Client: The target is the SGNH hydrolase-type esterase domain-containing protein from Dreissena polymorpha.

Target sequence: MAKVVLFGDSYIKRLCFFCDERKGLHVPYSVKWYGQCGLRTDRMNTDLYGKMLKEKGDIVIVAVGGNDITPTSQPKEIVRRITEIVNDISRNGCEHVYITEILTRGNFSKCPGLQKIVFDRQRIKINKCLAKTFKNNFLKFPDFIILNNEIPYRLCQRSGSFGEPYPGKQRHAQVSVSTTKTHM

Starting minibinder: SKESFKEFIRAAANGDNSPLYGFLVVVMKAILRAKGLDELEKKAEKVFNDKDDEDMDKFLDEFFEALE

Here is the predicted structure of the unmutated complex.
């Protein structure tokens, strides 16, 4: 049976927890989950990473980079580290290695010096570089995304349909992941 | 099973689990792309942005058939 391996931060852990409540993902693949709350590419958990590599996944989906963004971080360095991770996974026998786009965020309480505008400026730069570097190995999320920590929003654009509780303001939906709810 | 996955997708689409729904779509896209099923992948993007139940059910039938 072909094997899907998911590697990433708290988003991967949240997905794993949700799937466990339903006895798995229910795709005709063996699915393995390697997630760590707060995972950064410059502070890699070598035990988790090594276990993930040992799976020899046929399809590996990498969802990292969001926690790397700080007020002083450099987008090019984050892209370099992600590129080395993807290349290393490929060199370890995984045929299809994908990197997901970094989603926007609605809650910065765990990073009090990090402003949303600074985060999104770096995020957009990183995502553009990832798309250029990885082409078909870069995965975009659908337009539909909900903000978990402010107001649920959708990125699926229909005129006037997105996520504003009162007329007159437009907000892009943001994804926020609580690391304390899905820690296992 | 296919029916369990359909229920799973619907539950994720209708709740506060929108990031989860997005990631489920990404997993399907990765699988289709790995198998070289480009037209089905393009269909997935449209179907799951539109979230029409009939179109999603039809797509998921095609998805599981393609994985056989």
């Amino acid at each position: 049976m072909a094997k899907v391996v998911l590697f990433g931060d708290s988003y991967i852990k949240r997905l794993c927890f949700f799937c466990d409540e339903r006895k798995g993902l229910h795709v005709p693949y063996s699915v393995k989950w390697y997630g760590q709350c707060g995972l950064r590419t410059d502070r890699m958990n070598t035990d988790l990473y090594g276990k993930m590599l040992k799976e020899k996944g046929d399809i590996v989906i990498v969802a990292v980079g969001g926690n790397d963004i700080t007020p002083t971080s450099q987008p090019k360095e984050i892209v370099r580290r992600i590129t080395e991770i993807v290349n290393d996974i490929s060199r370890n026998g995984c045929e299809h290695v994908y990197i997901t786009e970094i989603l926007t965020r609605g809650n910065f309480s765990k990073c009090p010096g990090l402003q949303k505008i600074v985060f999104d400026r770096q995020r957009i730069k990183i995502n553009k570089c990832l798309a250029k570097t990885f082409k078909n190995n870069f995965l975009k999320f659908p337009d539909f995304i909900i903000l978990n920590n402010e107001i649920p929003y959708r990125l699926c654009q229909r005129s006037g349909s997105f996520g504003e509780p009162y007329p007159g303001k437009q907000r892009h939906a943001q994804v926020s992941v609580s690391t304390t709810k899905t820690h296992m | 099973s296919k029916e369990s996955f359909k229920e799973f997708i619907r539950a994720a689409a209708n709740g506060d689990n929108s990031p989860l729904y997005g990631f489920l779509v990404v997993v399907m896209k990765a699988i289709l792309r790995a198998k070289g099923l480009d037209e089905l992948e393009k269909k997935a993007e449209k179907v799951f942005n539109d979230k029409d139940d009939e179109d999603m059910d039809k797509f998921l039938d095609e998805f599981f058939e393609a994985l056989e």

All structures and binding effects here come from computation rather than measurement.

How does the binder mutant with S4->Q and L20->T change affinity for the target?

Consultant: It probably raises it, so this becomes the baseline. In binder helix 1, Q4 keeps serine's contact with target H26 and adds a hydrogen bond. In helix 2, the smaller T20 still meets target F18 but no longer reaches L15. The pose also shifts, and neither mutation can be credited alone.

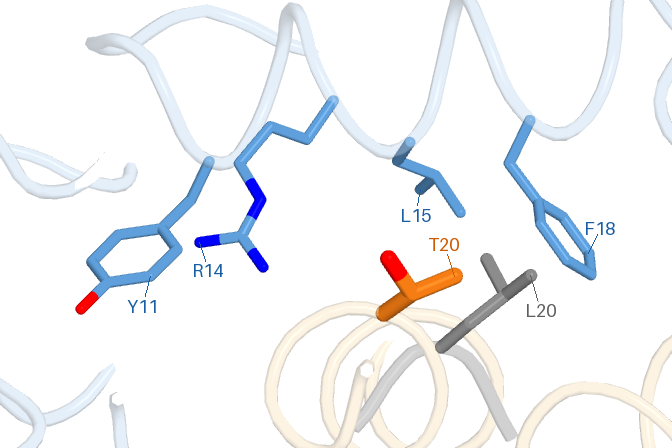
L20->T beside target Y11, R14, L15 and F18, with the old side chain gray, the new one orange and target residues blue. Here and below, any dashes link polar atoms that lie close in one sampled model; a bond that most other predictions lack is treated as absent in the text.

Client: Is the interaction likely to be reinforced by D16->G?

Consultant: No, it is likely left as is, and the baseline stands. This loop aspartate has no stable contact, and glycine merely grazes target E150 and I151 in a shifted pose.

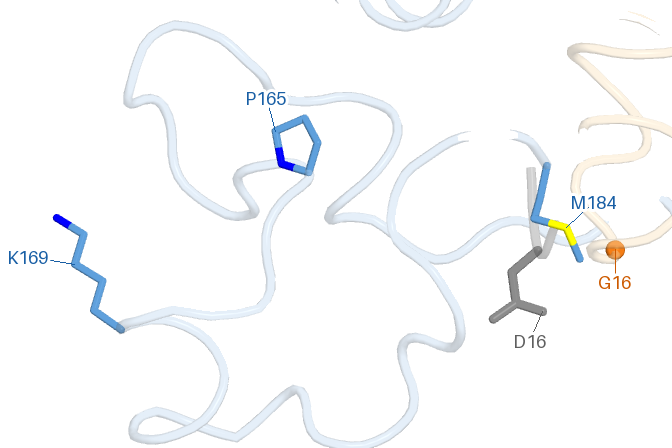
D16->G with target P165, K169 and M184.

Client: Would F48->R with D50->N be worth keeping?

Consultant: Not especially; predicted binding barely changes, so both are dropped. In helix 3, F48 only brushes target P142, whereas R48 rests against target F144. Position 50 makes no lasting contact either way. Gains and losses elsewhere may cancel as the pose shifts.

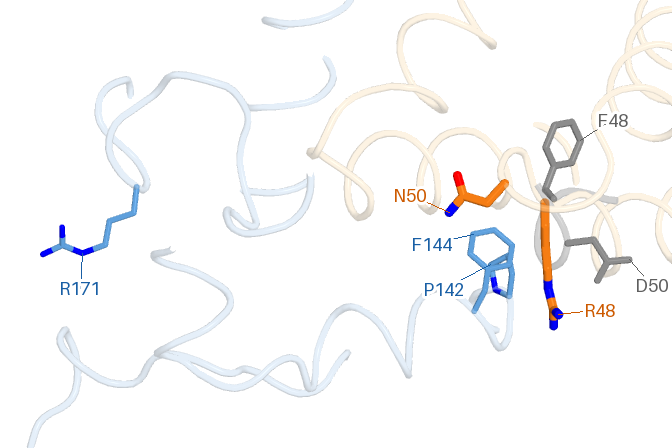
F48->R and D50->N with target P142, F144 and R171.

Client: Do A30->L and D52->E make the binder stick better?

Consultant: No, predicted binding is far worse, and we keep the baseline. A30, in helix 2, sits against target strand residues I61 and Y98, while loop residue D52 has no regular partner. Leucine may be too bulky for alanine's place, but the mutant yields no reliable pose and the mutations come together, so that remains an inference.

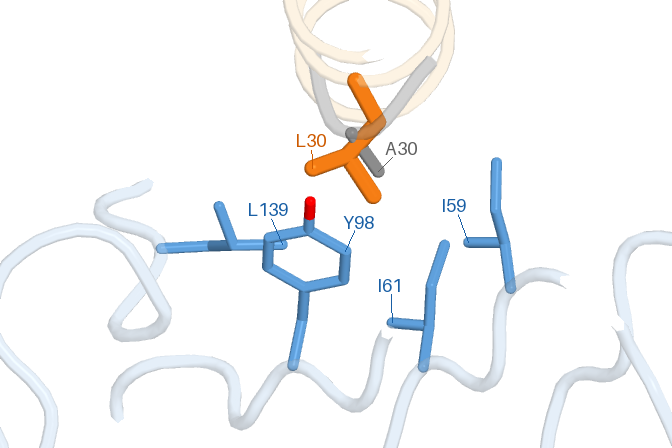
A30->L with target I59, I61, Y98 and L139.

Client: Assess whether D50->Q with D52->R damages binding.

Consultant: It doesn't; modelled binding is stable, and the baseline stays. Neither position engages the target consistently before or after, which may explain why even a charge reversal matters little.

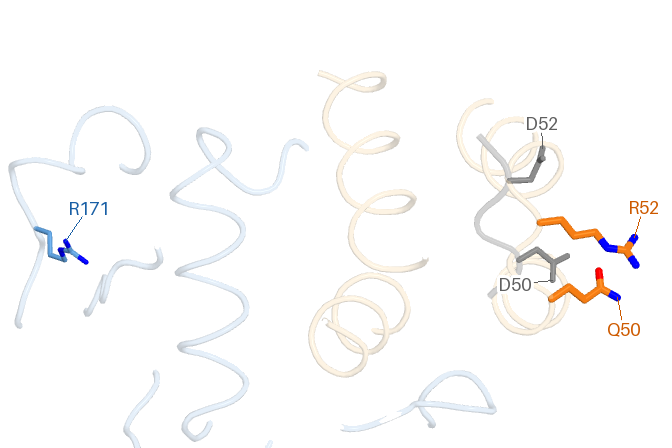
D50->Q and D52->R with target R171.

Client: Does P19->D improve or worsen binding?

Consultant: Neither; it looks neutral in the prediction and is not adopted. Early in helix 2, aspartate preserves proline's contact with target Y11 and adds a salt bridge to target R14. Pairing charges costs them some hydration, which could offset the attraction.

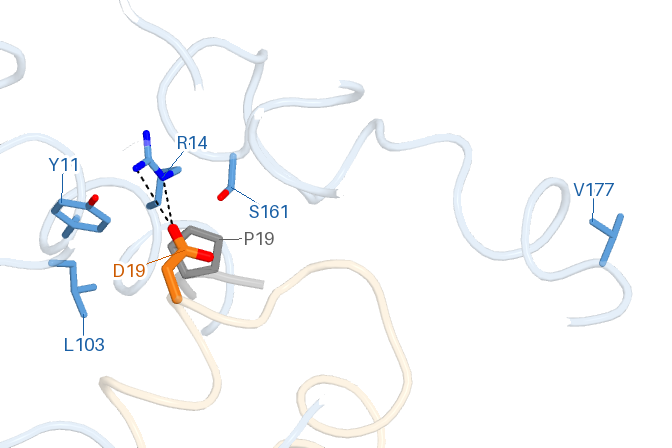
P19->D with target Y11, R14, L103, S161 and V177.

Client: What do S1->M and A11->D do to affinity?

Consultant: They probably raise it, and both join the baseline. At the binder's N-terminus, serine's backbone hydrogen bond to target H26 gives way to methionine lying along H26, V27 and P28. In helix 1, A11 scarcely reaches target F18 and R22, whereas D11 forms a salt bridge with R22. Either the nonpolar coverage or the charge pairing could help, and the pose moves too.

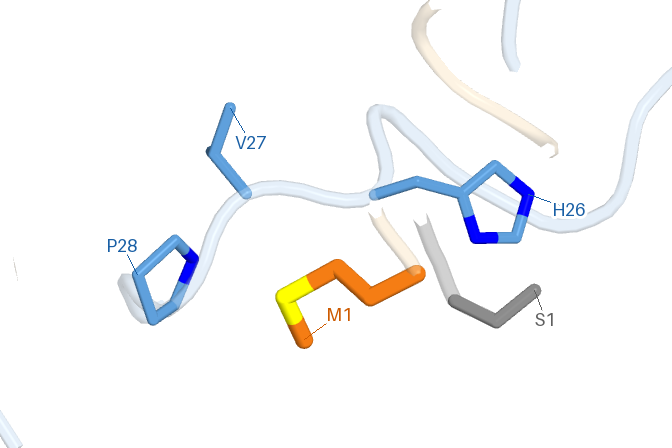
S1->M with target H26, V27 and P28.

Client: Are V26->N and K29->I likely to reinforce the interaction?

Consultant: No, they likely undermine it, so neither is kept. Both lie in helix 2. V26 contacts target L139 and F141, but the polar asparagine retains only L139. I29 also leans on L139, yet cannot make lysine's hydrogen bond to the backbone of target K140. Either loss could matter.

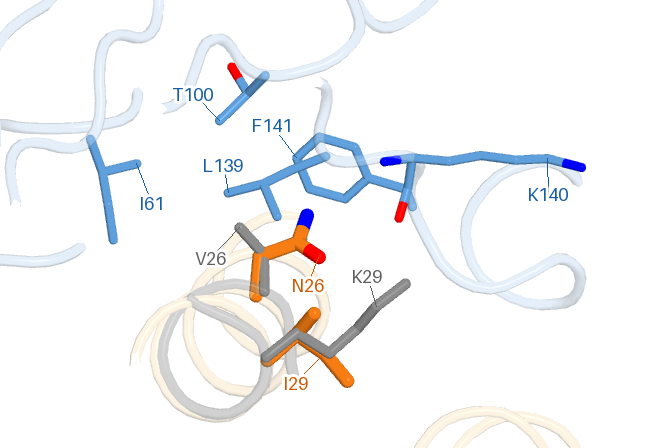
V26->N and K29->I with target I61, T100, L139, K140 and F141.

Client: Would P19->D be worth adopting on the present baseline?

Consultant: Not especially; computed binding again hardly moves, and proline stays. Aspartate once more touches target Y11 and pairs with R14, while binder K51 loses contact with target F144. A new salt bridge need not bring a net gain.

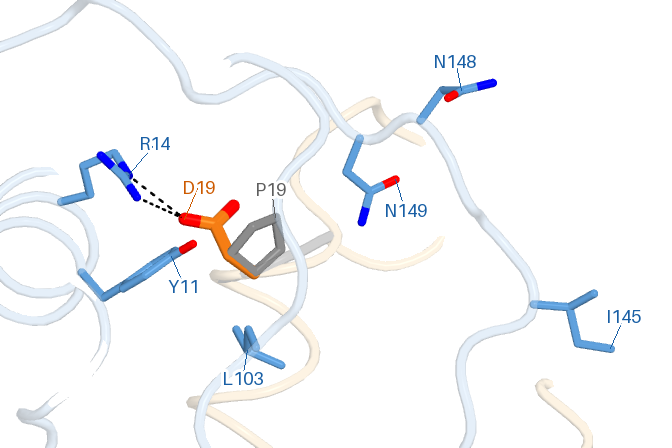
P19->D with target Y11, R14, L103, I145, N148 and N149.

Client: Does the binder hold on better with D16->A and L67->F?

Consultant: No, it is expected to bind worse, and the baseline stands. Alanine loses the loop's faint contact with target P152. In helix 4, F67 meets target P28 and Y29 just as leucine does. These contacts don't explain the decline.

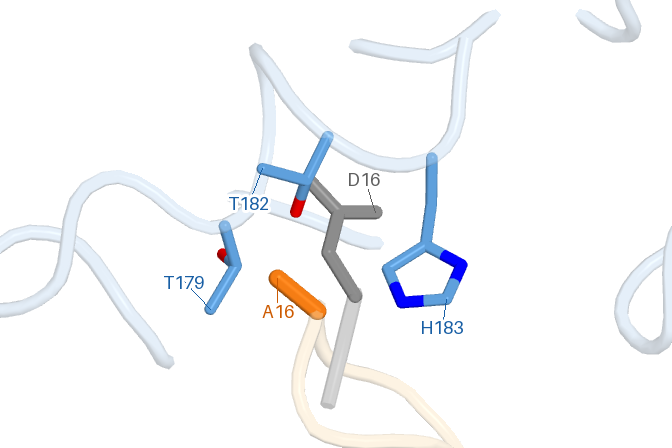
D16->A with target T179, T182 and H183, the old binder laid onto the new pose.

Client: Assess whether F23->L harms binding.

Consultant: It doesn't; predicted binding holds steady, though we stay with phenylalanine. F23, in helix 2, nestles among target Y11, I12, L15, A63 and F141, and leucine reaches all but A63. This site seems to need hydrophobic bulk more than an aromatic ring.

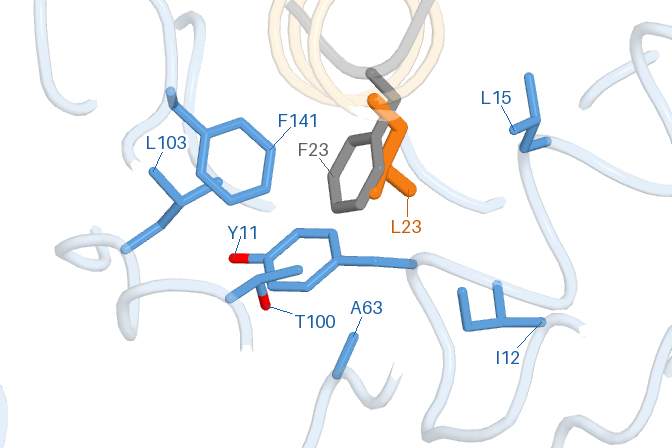
F23->L with target Y11, I12, L15, A63, T100, L103 and F141.

Client: Can you tell me whether R33->N with L67->P improves or worsens binding?

Consultant: It worsens it in the model, so both are discarded. R33 extends from helix 2 across target Y98 and N136, hydrogen bonding to the backbone of N136 and F138. The shorter asparagine keeps only Y98, now with a hydrogen bond. P67 loses its hold on target P28 and Y29, and proline tends to disrupt helices. New hydrogen bonds elsewhere apparently fail to compensate.

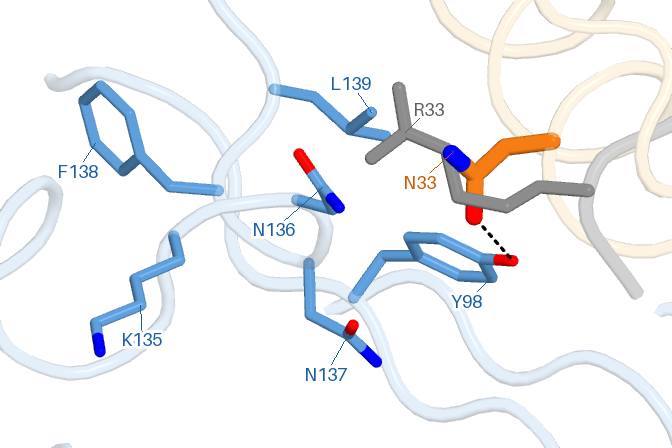
R33->N with target Y98, K135, N136, N137, F138 and L139.

Client: How do L24->K and F64->W affect affinity?

Consultant: They probably lower it sharply, leaving the baseline in place. In helix 2, L24 touches target L15, while K24 meets target L25 instead, putting a charge against a nonpolar surface. In helix 4, the larger W64 keeps target P28 but loses V27. Binder M1 and F5 also lose contacts along that target loop. Charge, bulk or both could be responsible.

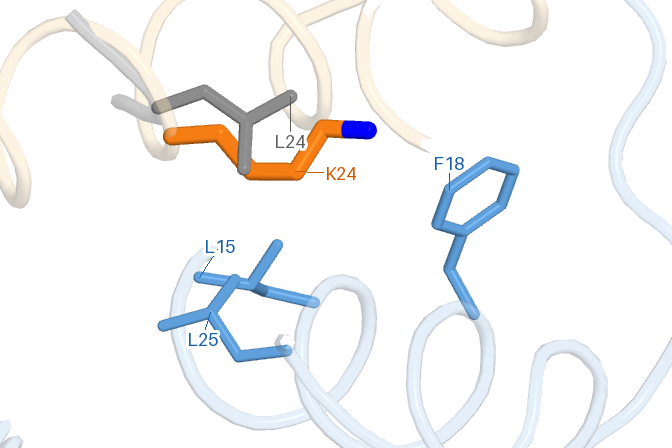
L24->K with target L15, F18 and L25.

Client: Is the interaction likely to be strengthened by K29->E and F48->L?

Consultant: No, it is likely weakened, and neither carries forward. Glutamate cannot donate lysine's hydrogen bond to the target K140 backbone and only skims that residue. Position 48 is marginal with either side chain. Both mutants replacing K29 lose this bond and fare worse, suggesting it matters, although each carries another mutation.

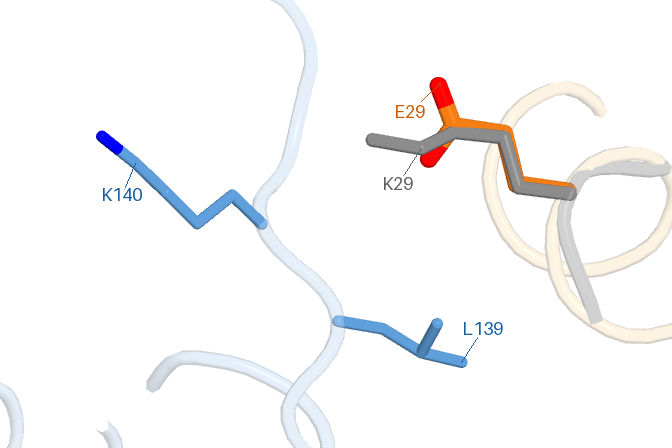
K29->E with target L139 and K140.

Client: If Q4->E were adopted, would it be worth keeping?

Consultant: Not especially; expected binding is about the same, so glutamine remains. In this baseline Q4 rests on target H26 without its earlier hydrogen bond, and the similarly shaped glutamate does likewise.

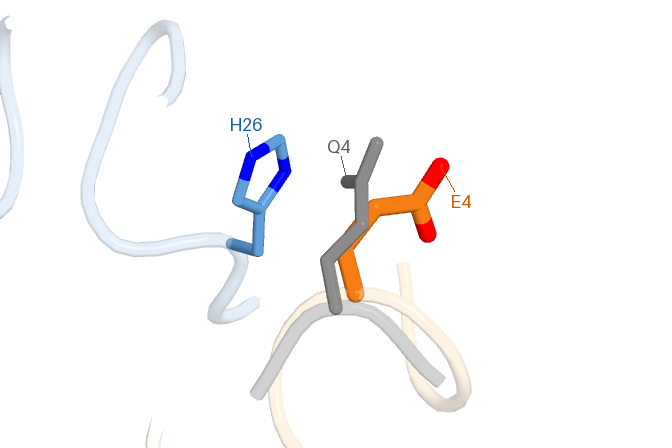
Q4->E with target H26.

Client: Does F8->L make the binder stick better?

Consultant: Yes, it improves predicted binding and enters the baseline. In helix 1, leucine keeps phenylalanine's contacts with target F18, C19, R22, L25 and H26, giving up G24. Binder D11 and A12 now settle against target F18, although binder L67 loses target Y29. The smaller side chain may let helix 1 seat more snugly.

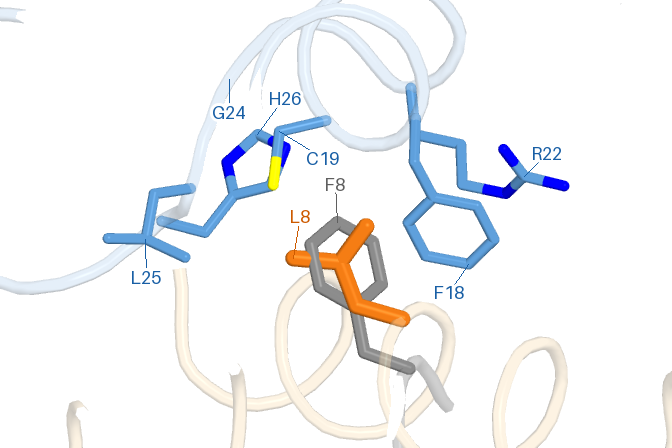
F8->L with target F18, C19, R22, G24, L25 and H26.

Client: Which design comes out best overall?

Consultant: The one carrying S1->M, S4->Q, F8->L, A11->D and L20->T. It is predicted to bind far better than the starting design, with a confidently modelled interface.

Its sequence: MKEQFKELIRDAANGDNSPTYGFLVVVMKAILRAKGLDELEKKAEKVFNDKDDEDMDKFLDEFFEALE

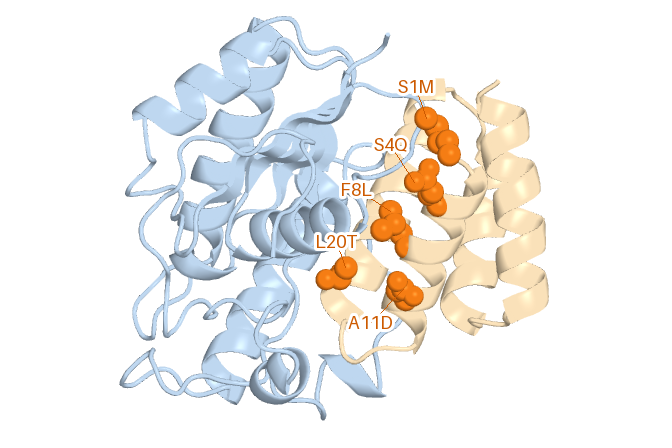
The whole final complex, target pale blue and binder pale orange, with side chains that differ from the start as orange spheres.

Client: What does this target want from a binder?

Consultant: The predictions favor a largely nonpolar interface carried by binder helices 1 and 2. Around helix 1, they favor leucine at 8 against target F18, C19 and R22, with M1, Q4 and F5 along the target loop around H26. Binder D11 pairs with target R22, and T20 meets target F18. Of these, only leucine's benefit is isolated.

In helix 2, they favor phenylalanine or leucine at 23, nonpolar residues at 24 and 26, and a small one at 30 facing target I61 and Y98. Binder K29 and R33 supply long hydrogen-bond donors that reach the target's backbone. In helix 4, F64 and L67 appear best left alone.

The paired mutants argue tentatively against bulk at 30 or 64, charge at 24, polarity at 26, shortening 29 or 33, and proline or phenylalanine at 67. The changes tried at 19, 50 and 52 offer no predicted gain.